# Antibody Fv variants against a Flavobacterium receiver domain protein

The target was a response regulator receiver domain-containing protein from Flavobacterium.

Target sequence: MKKAELTYIIDDDNIFVFVLKKLLEKNENFVQVKDFKNGEDVLDILEKNSEFPDIILLDINMPVVDGWQFLQKLEELPNKEKLKVFVMSSSIDVADVEKSKEFTTVKNYISKPINQEKLNELLSLL

Starting Fv, with heavy (HC) and light (LC) chains each numbered sequentially: VH: QVQLQESGPGLVKPSQTLSLTCSFSGFSEPPSELSFGWIRQPSGKGLEWLAYIAVYDIAGYNPSLKSRLTISKDTSKNQVSLKITSVTAADTAVYFCARIGGNDFDYWGQGTLVTVSS VL: DIQMTQSTSSLSASVGDRVTITCRASQRIGGYVAWYQQKPGKAVKLLIYYASSLQSGVPSRFSGSGSGTDYTLTISSLQQEDFATYFCQQNLNGIFTFGQGTKLEIK

All structures and binding effects described here were computed, not measured.

## Heavy-chain loops and light-chain partners

HC Y56->N was predicted to be severely damaging. In the parent, this CDR-H2 tyrosine lay against target V19, L23, I114 and N115 and hydrogen-bonded to the I114 backbone. The candidate could not be placed reliably, perhaps because asparagine lacks the ring's reach and nonpolar surface.

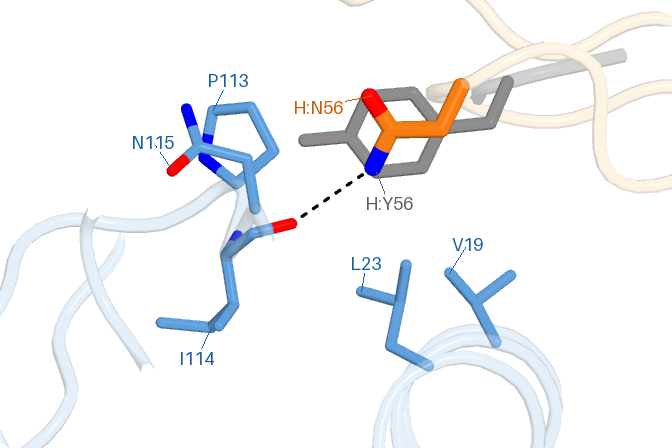
HC Y56->N near target V19, L23, I114 and N115, with the old side chain gray, the new one orange and target residues blue. These views use one predicted model apiece and draw its polar contacts as dashes; the text goes by what most predictions agree on, which may be fewer bonds.

HC E33->L/LC G30->S was expected to be a much weaker binder. HC E33 had rested on target P113, while LC G30 had no consistent contact. No dependable complex emerged, leaving the responsible change unidentified.

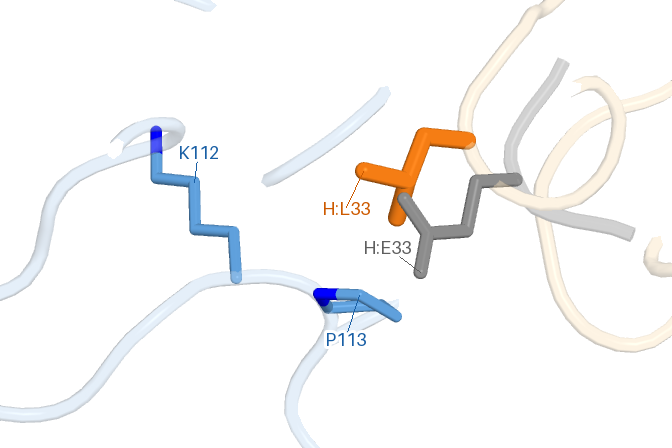
HC E33->L beside target K112 and P113.

HC N103->G/LC Y50->I was predicted to be damaging. Glycine replaced the asparagine's hydrogen bonds to the target D12 and N14 backbone with a backbone bond to D13. Isoleucine kept target P63 but exchanged V64 for D12. Elsewhere, CDR-L1 gained contacts while CDR-H2 and CDR-L3 lost some, suggesting an unfavorable shift across the interface.

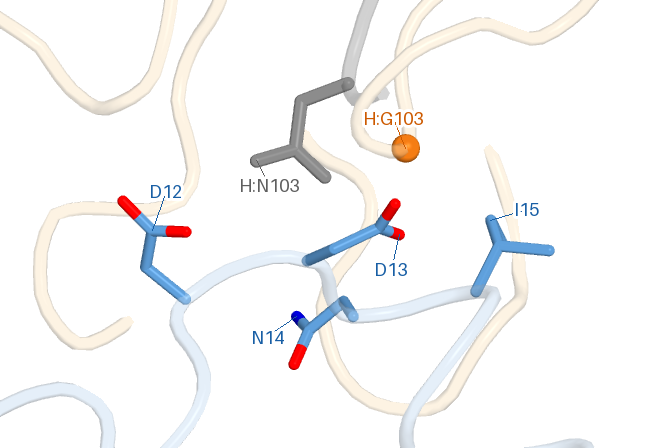
HC N103->G with target D12, D13, N14 and I15.

For LC Y50->D/LC L92->G, much weaker binding was expected. The tyrosine had covered target P63 and V64, and the leucine's backbone had hydrogen-bonded to target N14 and K37. The binding mode became uncertain; charge beside a nonpolar patch or a more flexible CDR-L3 could have contributed.

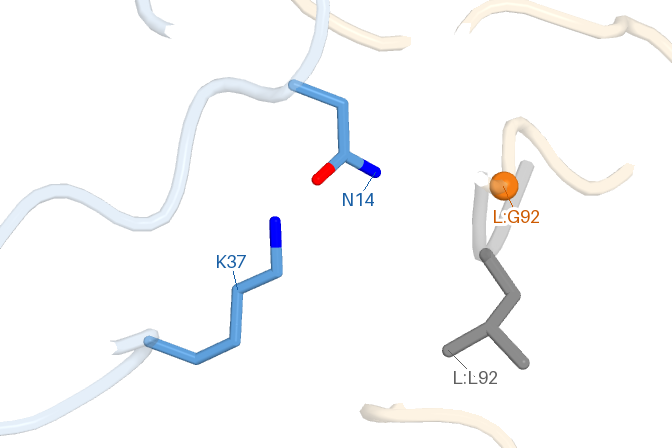
LC L92->G with target N14 and K37.

HC Y52->R/HC N103->G was predicted to be highly damaging. It removed both a ring lying on target I15 and an amide bonded to the target backbone. Either loss might explain why no convincing arrangement was found.

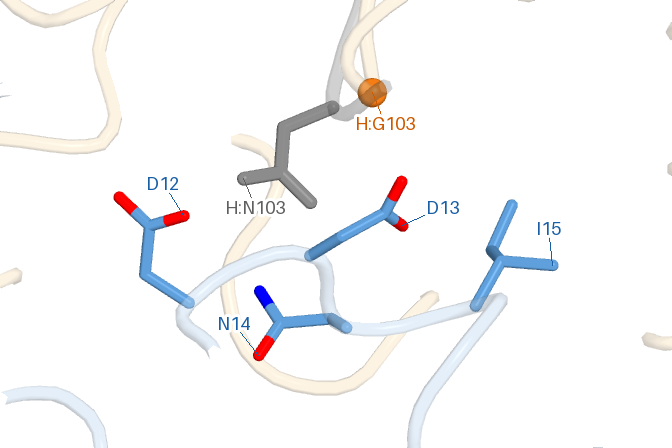
HC N103->G, overlaid on the parent's pose, near target D12 through I15.

The candidate HC V55->Y/LC Y50->W was expected to be a far weaker binder. The valine had touched target V19, and the light-chain tyrosine P63 and V64. Larger side chains may have crowded these sites, although the model was too uncertain to show this.

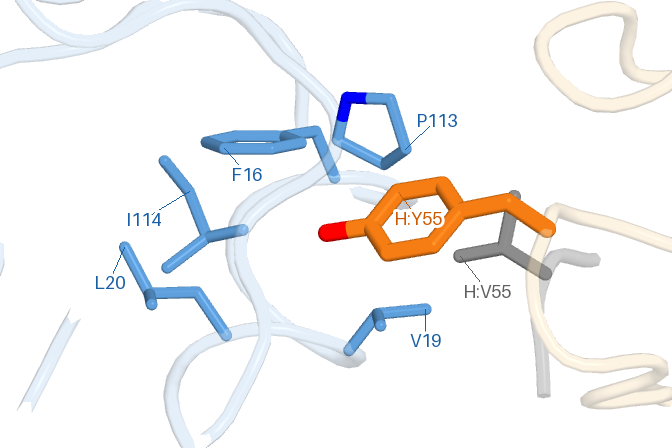
HC V55->Y among target F16, V19, L20, P113 and I114.

## Around target N14 and I15

LC G94->A was predicted to be tolerated, with binding essentially unchanged. The added methyl rested against target N14, which glycine had only grazed. This brought no clear benefit, and the starting design remained the parent.

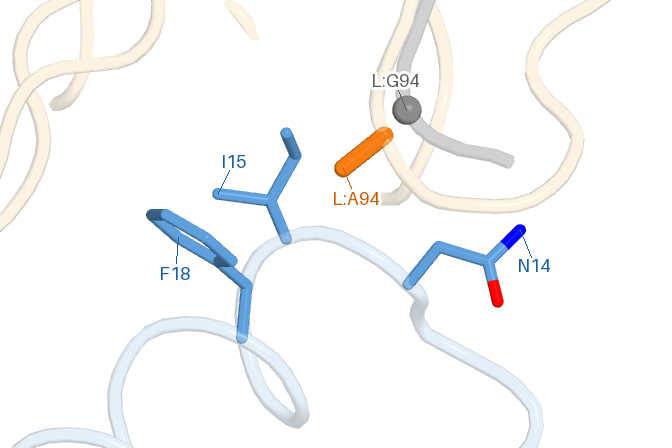
LC G94->A beside target N14, I15 and F18.

With HC N103->H, the Fv was expected to be a much weaker binder. No reliable complex was obtained. Histidine can form hydrogen bonds, but its bulkier ring probably could not reproduce the amide's fit to the backbone of target D12 and N14.

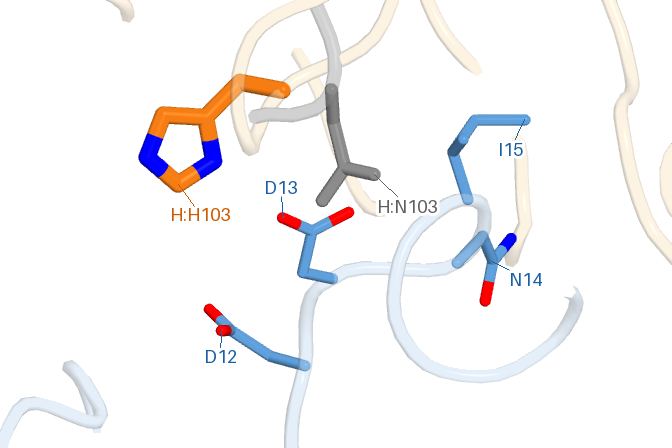
HC N103->H near target D12, D13, N14 and I15.

LC N91->F/LC L92->Y was predicted to be strongly damaging. Both original residues had bonded to target N14 through their backbones, and LC L92 also to K37. The candidate's placement was unresolved. Backbone bonds depend on loop shape, which the aromatic side chains may have disturbed.

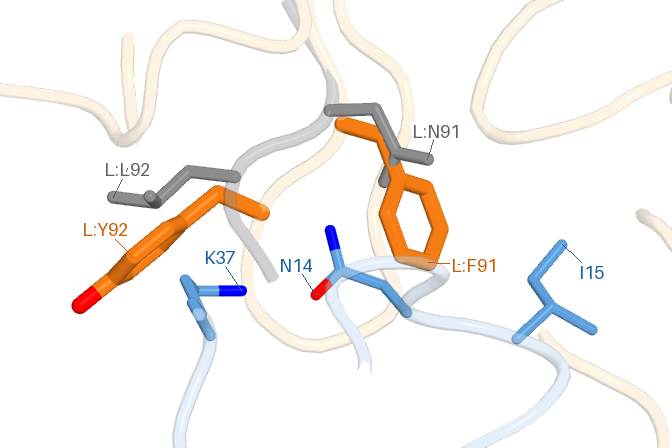
LC N91->F/LC L92->Y, superimposed on the parent's pose, with target N14, I15 and K37.

## CDR-H2 and the target helix

HC Y52->W was predicted to be advantageous. Tyrosine had contacted target I15, whereas tryptophan spanned I15 and F18, about one helical turn apart. Its broader ring plausibly buried more of this hydrophobic face. This candidate became the parent.

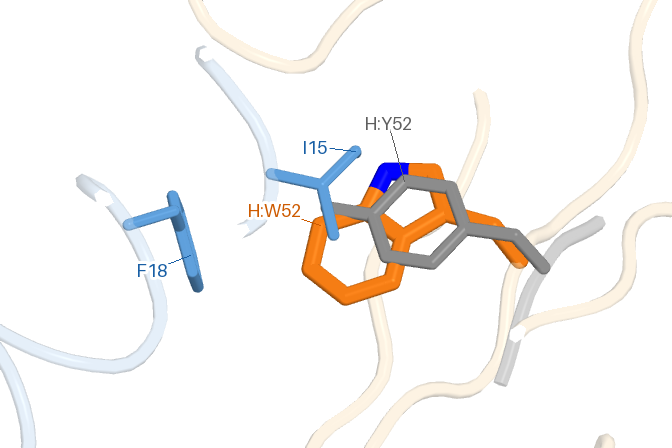
HC Y52->W with target I15 and F18.

Relative to that parent, HC A54->V/HC I100->T was expected to be a far weaker binder. Alanine had just brushed target I15 and V19, while isoleucine sat against I15. No trustworthy geometry resulted; crowding by valine and reduced nonpolar cover from threonine were both possible causes.

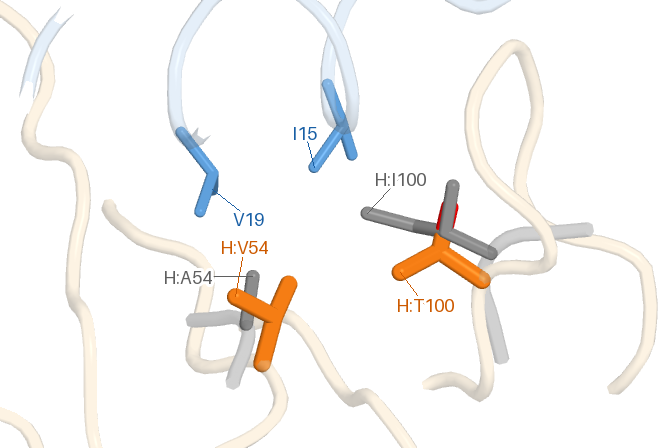
HC A54->V/HC I100->T near target I15 and V19.

HC W52->L/HC A59->D was predicted to be damaging. Leucine retained target F18 but lost I15. Aspartate, like alanine, only skimmed target F18, and it made little contact with K22 despite their opposite charges. HC Y56 lost its hydrogen bond to target I114, and HC N103 traded its bond to target N14 for one to I15. Poorer coverage of the helix may have unsettled these neighbors.

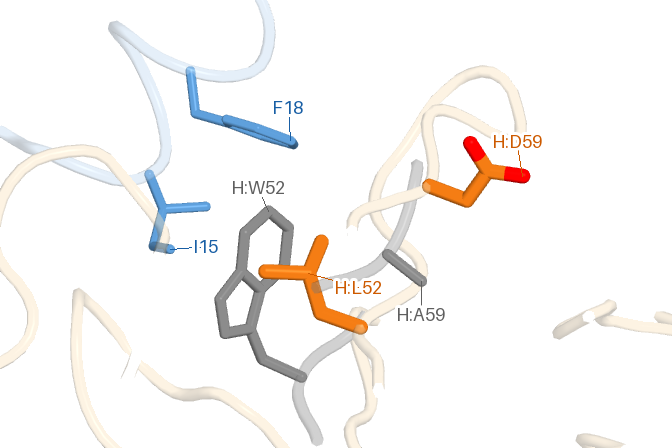
HC W52->L/HC A59->D with target I15 and F18.

Much weaker binding was expected for HC Y56->M/LC N93->Y. Methionine, though hydrophobic, could not replace the tyrosine's hydrogen bond to target I114, while LC N93 had scarcely reached target N14. The complex was poorly defined, consistent with a need for HC Y56, although the light-chain change might have contributed.

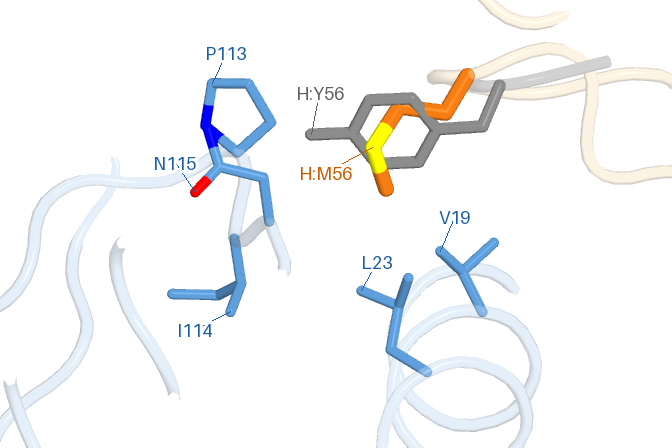
HC Y56->M among target V19, L23, P113, I114 and N115.

## CDR-L3 and CDR-L1

LC N93->H was expected to give a weaker binder. Both side chains made only marginal contact with target N14, so local contacts did not explain the result. HC N103 lost its hydrogen bond to that residue, suggesting an indirect effect.

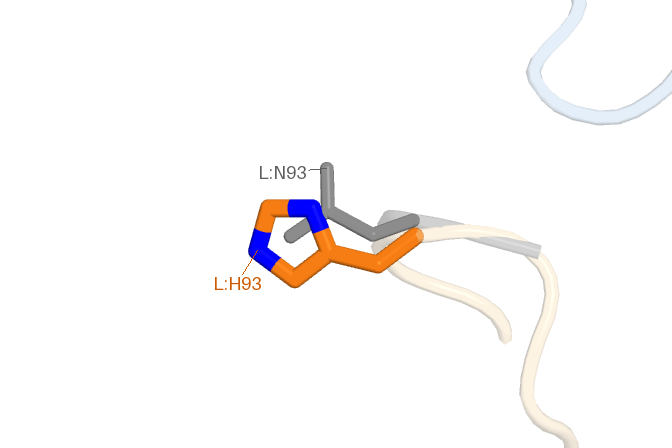
Close-up of LC N93->H, with no target residue near enough to be drawn.

LC Y32->F/LC G94->A was predicted to be advantageous, and both changes were kept. Phenylalanine preserved the contacts with target D12 and K37, suggesting that the hydroxyl was dispensable. Alanine now met target I15 as well as N14, possibly filling a small gap. It had been neutral alone, but in a parent lacking HC W52, so neither change could be credited separately.

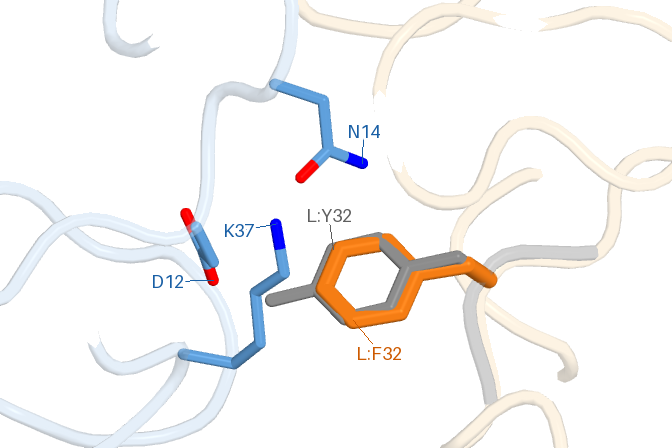
LC Y32->F beside target D12, N14 and K37.

## The resulting interface

The best design carried HC Y52->W/LC Y32->F/LC G94->A. It was expected to be a much stronger binder than the starting Fv, and its interface was modelled with confidence.

Final Fv: VH: QVQLQESGPGLVKPSQTLSLTCSFSGFSEPPSELSFGWIRQPSGKGLEWLAWIAVYDIAGYNPSLKSRLTISKDTSKNQVSLKITSVTAADTAVYFCARIGGNDFDYWGQGTLVTVSS VL: DIQMTQSTSSLSASVGDRVTITCRASQRIGGFVAWYQQKPGKAVKLLIYYASSLQSGVPSRFSGSGSGTDYTLTISSLQQEDFATYFCQQNLNAIFTFGQGTKLEIK

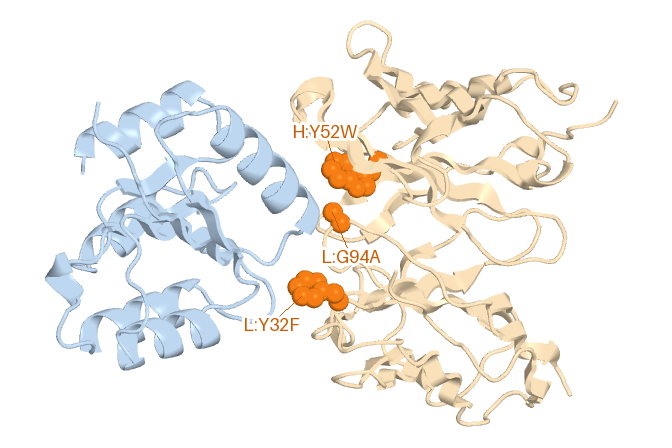
The final complex, with the target pale blue, the binder pale orange and side chains differing from the start as orange spheres.

The predictions favored hydrophobic cover over the target helix at I15, F18 and V19. Tryptophan at HC 52 provided a broad ring, supported by aliphatic HC V55, I58 and I100, aromatic LC F96 and small LC A94. On either side, the preferred residues bonded to the target backbone: tyrosine at HC 56 to I114, and compact asparagine at HC 103 to D12 and N14. Rings at LC 32 and 50, the LC N91 backbone and HC E33 completed the interface.

The predictions argued against replacing HC Y56 or N103, or placing histidine at LC 93. Less directly, paired changes cautioned against losing the rings at HC 52 and LC 50, adding polarity at HC 100, and enlarging HC 54, HC 55, LC 91 or LC 92.